# Antibody substitutions at a helical surface of a bAvd-like protein

The site on this bAvd-like domain-containing protein from Bacteria posed a problem of mixed chemistry. Its helices carried acidic, basic and hydrophobic side chains close together, so an antibody Fv had to cover nonpolar surface while accommodating charges of both signs.

Target sequence: MALQFPKYERHVLSAEIRSTLNRVLHLTVQAAKRYHKKTTLQDLDIEVEFLRALVRKARRLGYITPNRYEVWSRHIDEIGRMVGGWIRSVSGDSR

Starting Fv: VH: EVQLQQSGAELVKPGASVKLSCTASGFSITEFAMHWVKQRPEQGLEWIGRIQAKYGDTRYDPKFQGKATITADTSSNSAYLQVSSLTSEDTAVYYCARSAVHYSVFIYWGQGTSVTVSS VL: DIQMTQTTSSLSASLGDRVTISCRASQDIDRWLNWYQQKPDGTVKLLIYYASKLISGVPSRFSGSGSGTDYSLTISNLEQEDVATYFCQQAESSPITFGGGTKLEIK

All structures and effects were computed, and none was measured by experiment. HC and LC mark residues of the antibody's heavy and light chains, numbered sequentially along each chain. Each variant was compared with the parent sequence, the best design up to that point.

## 1. HC R98H + LC I55H

HC R98, in CDR-H3, formed a salt bridge with target D43, while LC I55, in CDR-L2, grazed target Q42 and I46. Scored against the target, the variant showed a large predicted loss in affinity and could not be placed reliably. Histidine is shorter than arginine and mostly neutral, so it probably could not maintain the bridge, though either substitution may have contributed.

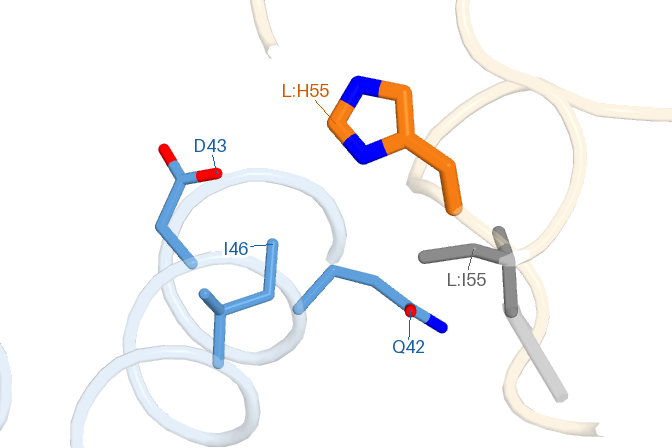
LC I55H near target Q42, D43 and I46, with the old side chain gray, the new one orange and target residues blue. These views use one predicted model apiece and draw its polar contacts as dashes; the text goes by what most predictions agree on, which may be fewer bonds.

## 2. HC A100S + LC I55H

The same LC substitution was paired with one at HC A100, a CDR-H3 residue that only brushed target E47. This combination was predicted to hurt binding. Again no reliable pose emerged. Both substitutions made nonpolar positions more polar, a possible cost that could not be assigned to either alone.

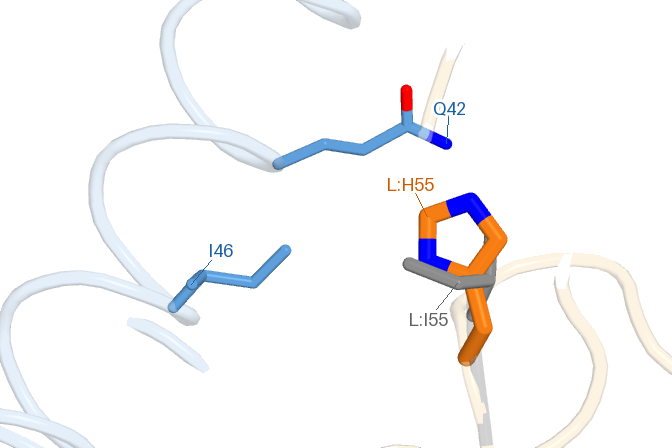
LC I55H beside target Q42 and I46.

## 3. HC F32R + LC I55L

HC F32, in CDR-H1, rested against target D43, and LC I55 lay at the edge of target Q42 and I46. The variant was expected to bind far more weakly than the parent sequence. Its placement was uncertain. Arginine might seem a natural partner for aspartate, but it removed an aromatic face and may have competed with HC R98; the leucine's share was unknown.

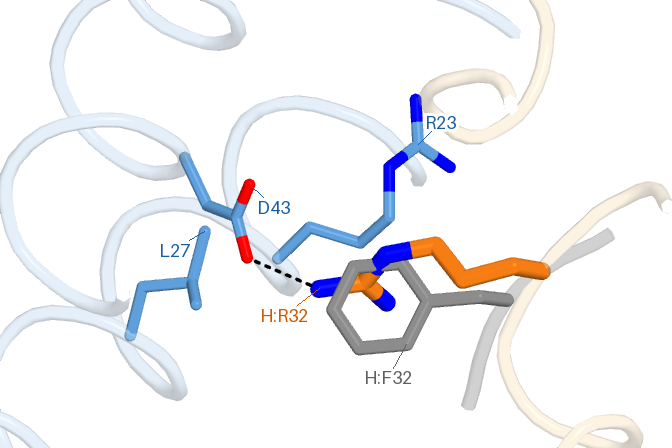
HC F32R with target R23, L27 and D43.

## 4. HC A100L + LC S56N

HC A100 had made little contact with target E47, and LC S56, in CDR-L2, hydrogen-bonded through its backbone to target Q42. The computed effect was strongly favorable for binding, and this variant became the parent sequence.

HC L100 packed against target D43, I46 and E47, while LC N56 kept the backbone bond. HC H102 gained contact with target S19. Lost along the way were HC I107 against target Q42, LC Y50 against target E49, and the hydrogen bond from LC Y49 to target D45. Leucine filling unused space was the likeliest explanation, although it was not tested alone.

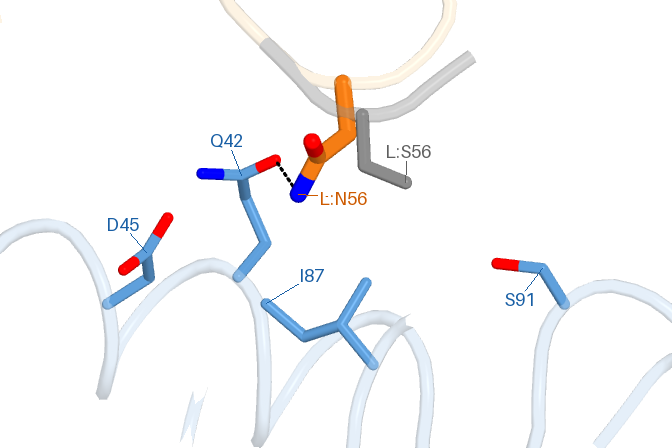
LC S56N with target Q42, D45, I87 and S91.

## 5. LC D30E + LC I55F

LC D30, in CDR-L1, formed a salt bridge with target R60, and LC I55 still only skimmed target Q42 and I46. The model gave essentially no change in affinity, so the parent sequence stayed. The longer LC E30 reached both target K57 and R60, LC F55 packed on target Q42 and I46, and HC Y108 hydrogen-bonded to target Q42. The added contacts did not explain the flat result.

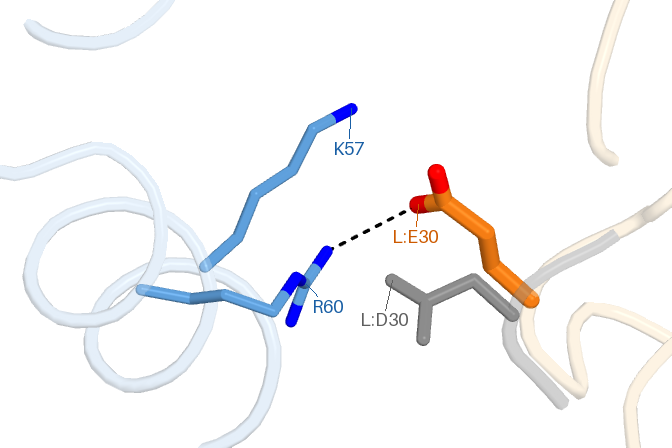
LC D30E with target K57 and R60.

## 6. HC F32W + HC R98Y

Both original residues met target D43, HC F32 by packing and HC R98 by charge pairing. Replacing them was predicted to hurt binding badly. The complex could not be modelled with confidence. Tyrosine offered no positive charge to the aspartate, and the larger tryptophan may have added crowding.

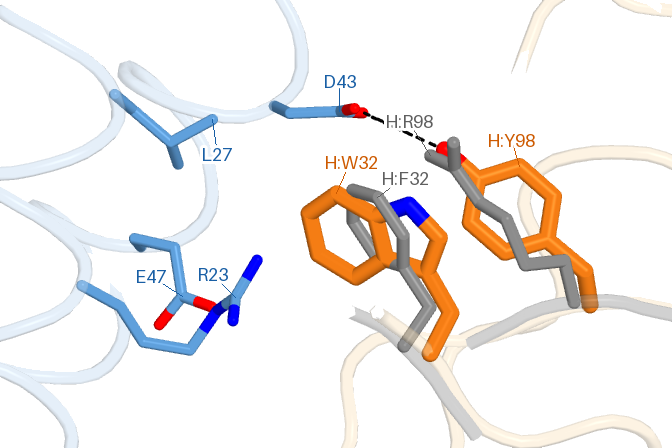
HC F32W + HC R98Y with target R23, L27, D43 and E47.

## 7. HC Y103V + LC I55E

HC Y103, in CDR-H3, lay against target I46 and F50, with LC I55 also near target I46. Much weaker binding than the parent sequence was predicted. No dependable pose was found. Valine probably covered too little of the hydrophobic patch, while glutamate brought negative charge toward an already acidic helix. Either could have been responsible.

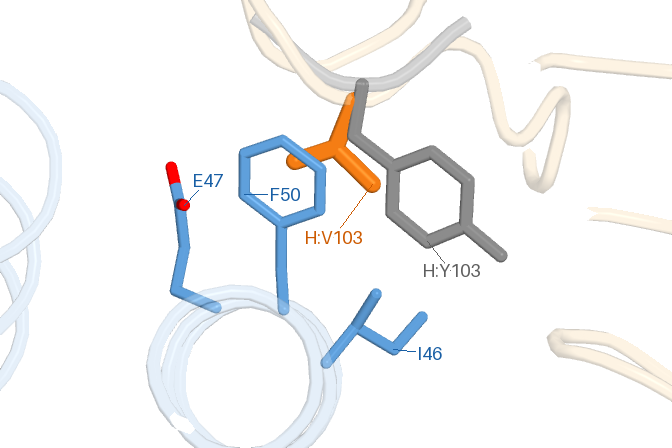
HC Y103V, laid onto the earlier design's pose, with target I46, E47 and F50.

## 8. HC L100M + LC D30E

HC L100 packed on target D43, I46 and E47, and LC D30 paired with target R60. The modelled effect was unfavorable for binding. HC M100 kept target D43 and E47 but lost I46, and LC E30 again bridged target K57 and R60. HC H102 left target S19, while LC Y50 and LC N56 picked up target E49 and I87, respectively. Since LC D30E had been tolerated in variant 5, suspicion fell on methionine, whose unbranched chain may have fitted less snugly.

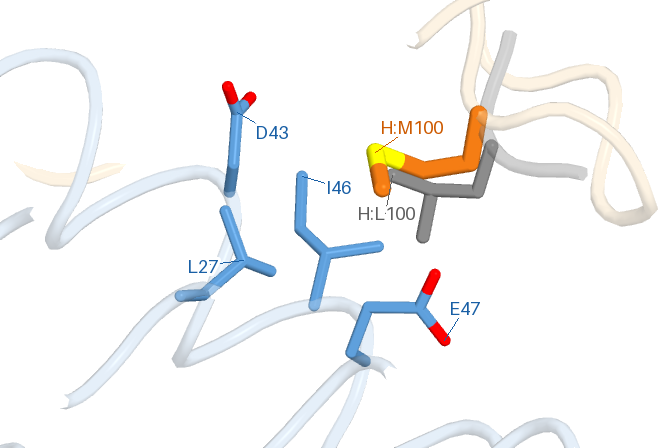
HC L100M with target L27, D43, I46 and E47.

## 9. HC F32Y + HC H102L

HC F32 packed on target D43. HC H102, in CDR-H3, touched target E16, S19 and F50 and hydrogen-bonded to S19. The variant showed a predicted gain in affinity and became the parent sequence.

HC Y32 kept the ring against target D43 and added a hydrogen bond to it. HC L102 retained target E16 and F50 but gave up S19. A hydroxyl suits a carboxylate and leucine suits a phenyl ring, so either substitution could have supplied the gain.

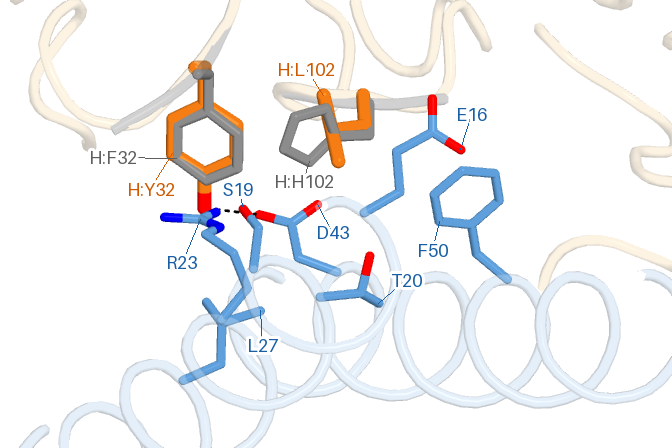
HC H102L + HC F32Y with target E16, S19, T20, R23, L27, D43 and F50.

## 10. HC I107Y + LC Y49Q

HC I107, in CDR-H3, packed on target I46, and the framework residue LC Y49 covered target I46 and E49. Changing them was predicted to damage binding severely. The Fv adopted a different pose, in which HC Y107 had no stable contact and LC Q49 only grazed target F50. Disturbing the nonpolar cover of target I46 from both chains probably undid the original fit.

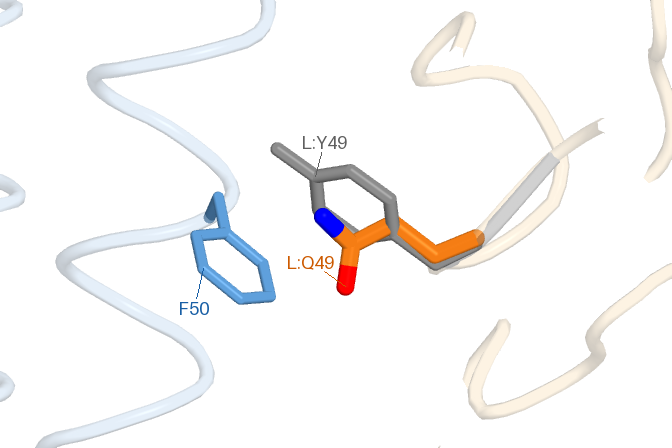
LC Y49Q near target F50, with the old binder laid onto the new pose.

## 11. HC E31D

HC E31, in CDR-H1, hydrogen-bonded to target H26 and Q30 and, through its backbone, to target R23. The variant was expected to bind on par with the parent sequence, which was retained. The shorter aspartate kept only the backbone bond. The side-chain bonds thus seemed to contribute little, perhaps because water could replace them.

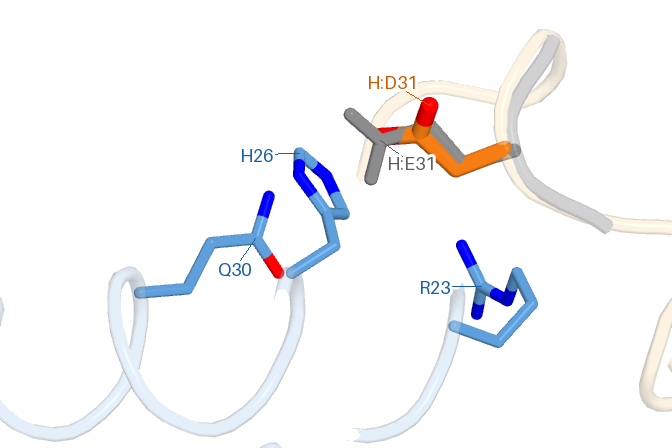
HC E31D with target R23, H26 and Q30.

## 12. HC Y108F + LC R31E

HC Y108, at the end of CDR-H3, packed on target T39, and LC R31, in CDR-L1, sat near the like charge of target R56. The computed effect was neutral for binding, and neither substitution was kept. HC F108 preserved the packing, suggesting that the ring sufficed. LC E31 found no lasting partner, so reversing the charge yielded no salt bridge.

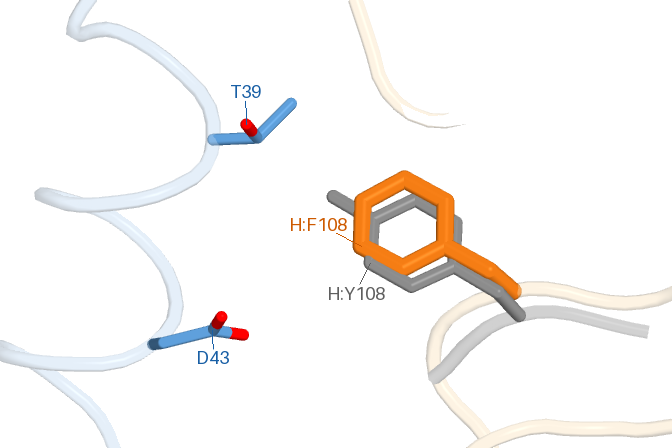
HC Y108F with target T39 and D43.

## 13. HC E31T + HC R98F

HC E31 bonded to target R23, H26 and Q30, and HC R98 paired with target D43. Against the target, this variant showed a steep predicted loss in affinity. Its pose was unresolved. Given the tolerance of HC E31D, loss of arginine was the likelier cause, consistent with variants 1 and 6, though threonine was never tested alone.

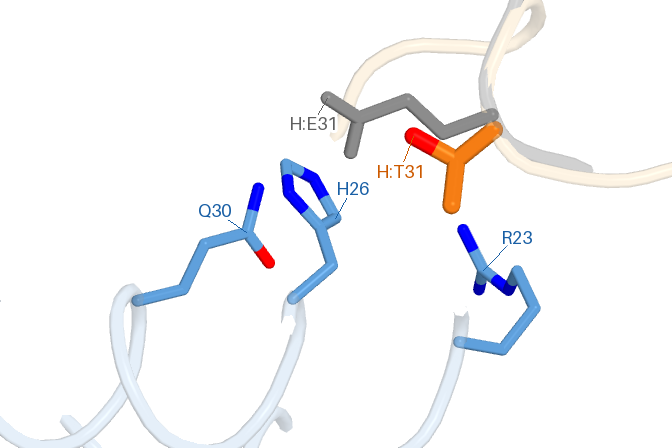
HC E31T, laid onto the earlier design's pose, with target R23, H26 and Q30.

## 14. HC V105W

HC V105, in CDR-H3, made only glancing contact with target I46. This single substitution was predicted to hurt binding greatly, and it left no credible pose. The indole was probably too large for the space or distorted the loop. Sparse contact did not necessarily mean spare room.

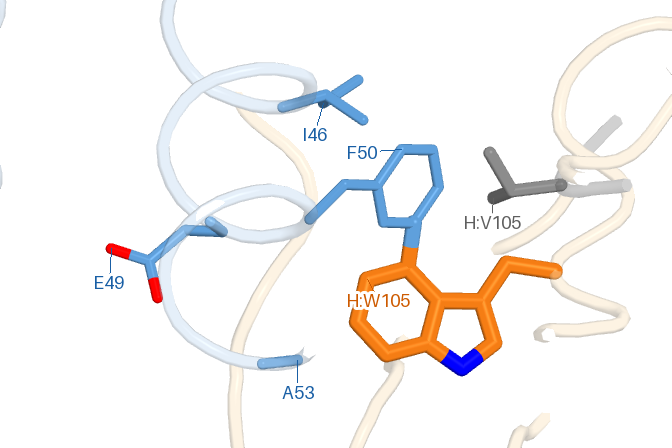
HC V105W with target I46, E49, F50 and A53.

## 15. HC L100S + HC L102H

HC L100 packed on target D43, I46 and E47, and HC L102 on target E16 and F50. The variant was expected to bind more weakly than the parent sequence. HC S100 hydrogen-bonded to target E47, while HC H102 bonded to target S19 and packed on S19 and F50. The contacts of HC I107, LC Y49 and LC Y50 lost in variant 4 returned. These gains apparently failed to repay the lost leucine packing.

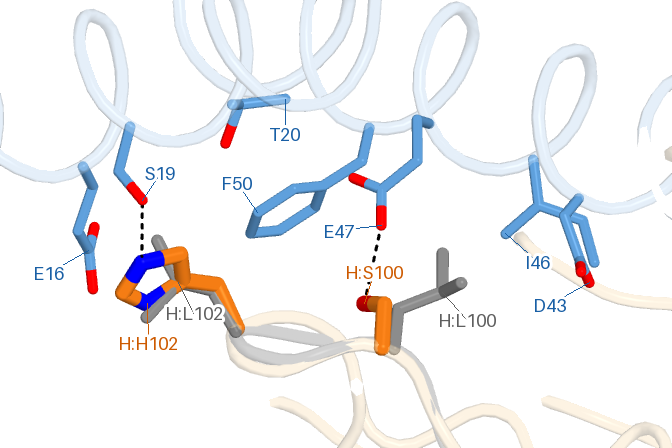
HC L102H + HC L100S with target E16, S19, T20, D43, I46, E47 and F50.

## 16. HC L100K + LC I55L

In the parent sequence, HC L100 and LC I55 both packed on target I46, with HC L100 also meeting target D43 and E47. The predicted effect was strongly unfavorable for binding. In a different pose, HC K100 lay against target E16 and near the like charge of target R23, while LC L55 lost steady contact. Despite its acidic neighbors, position 100 seemed to need nonpolar bulk, although LC I55L may have shared the blame.

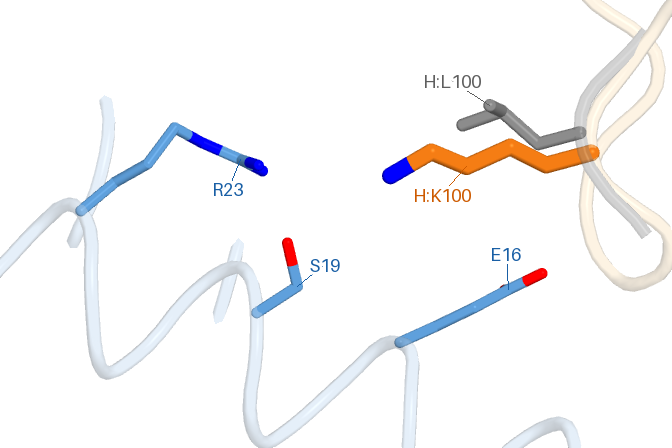
HC L100K with target E16, S19 and R23, the old binder laid onto the new pose.

## 17. HC G26Q + HC L100N

HC G26, in CDR-H1, made a backbone hydrogen bond to target R34, and HC L100 sat against target D43, I46 and E47. The calculation gave a large loss in affinity. The pose shifted, leaving HC Q26 without a stable contact and HC N100 just brushing target E16.

HC E31 lost its bonds to target H26 and Q30, and HC Y32 its packing on target D43. LC D30 gained a salt bridge with target R56, and LC Y50 touched target E49. Asparagine resembles leucine in size but is polar, which probably mattered; replacing glycine may also have strained the loop.

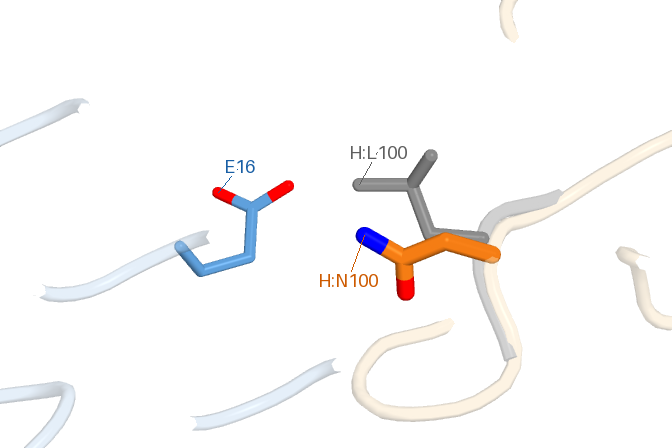
HC L100N near target E16, with the old binder laid onto the new pose.

## 18. LC A91H

LC A91, in CDR-L3, had no persistent contact with the target. Substituting it was predicted to help binding, and the change was kept. LC H91 packed on target F50, as HC V105 now did too. HC Y103 traded target I46 for E47 and a hydrogen bond to target T20. HC L102 left target F50, and HC E31 lost its backbone bond to target R23. The imidazole probably helped enclose the phenyl ring, with CDR-H3 settling around it.

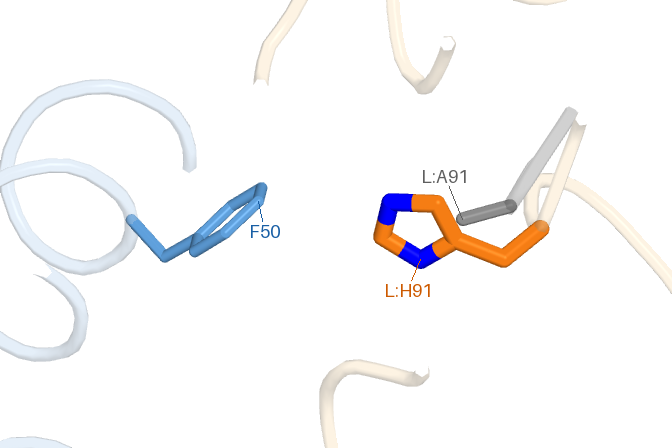
LC A91H beside target F50.

## The final design and what the target wants

The best design overall carried HC F32Y + HC A100L + HC H102L + LC S56N + LC A91H. It had a confidently modelled interface and was predicted to bind far better than the starting Fv.

Final Fv: VH: EVQLQQSGAELVKPGASVKLSCTASGFSITEYAMHWVKQRPEQGLEWIGRIQAKYGDTRYDPKFQGKATITADTSSNSAYLQVSSLTSEDTAVYYCARSLVLYSVFIYWGQGTSVTVSS VL: DIQMTQTTSSLSASLGDRVTISCRASQDIDRWLNWYQQKPDGTVKLLIYYASKLINGVPSRFSGSGSGTDYSLTISNLEQEDVATYFCQQHESSPITFGGGTKLEIK

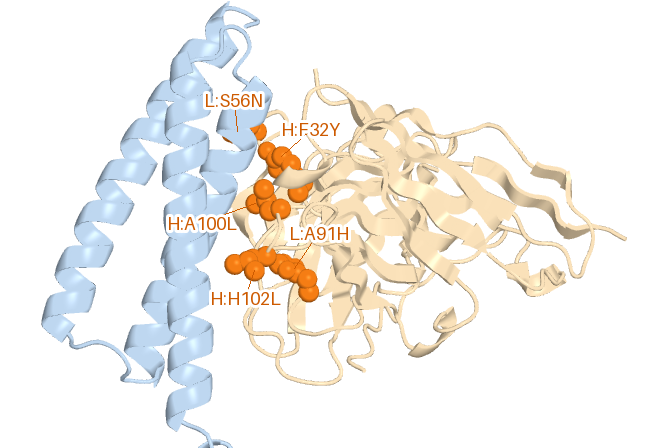
The final complex, with the target pale blue, the binder pale orange and side chains that differ from the start as orange spheres.

The predictions favored a positive charge and an aromatic hydrogen-bond donor at target D43, supplied by HC R98 and HC Y32. They favored leucine at HC 100, against target D43, I46 and E47, with HC I107 and LC Y49 completing the cover of I46. Around target F50 they favored rings, namely HC Y103, LC W32, LC Y49, LC Y50 and LC H91, with a compact HC V105. Of the retained substitutions, only LC A91H was tested in isolation.

Salt bridges from LC D30 to target R60 and from LC K53 to target E49 flanked this core. An acidic residue of either length appeared acceptable at LC 30 and HC 31, as did phenylalanine at HC 108, but extra peripheral contacts brought no evident predicted benefit.

The predictions argued against tryptophan at HC 105. From paired substitutions, they also argued against replacing HC R98, making HC 100 polar or charged, and removing the rings at HC 32, HC 103 or LC 49.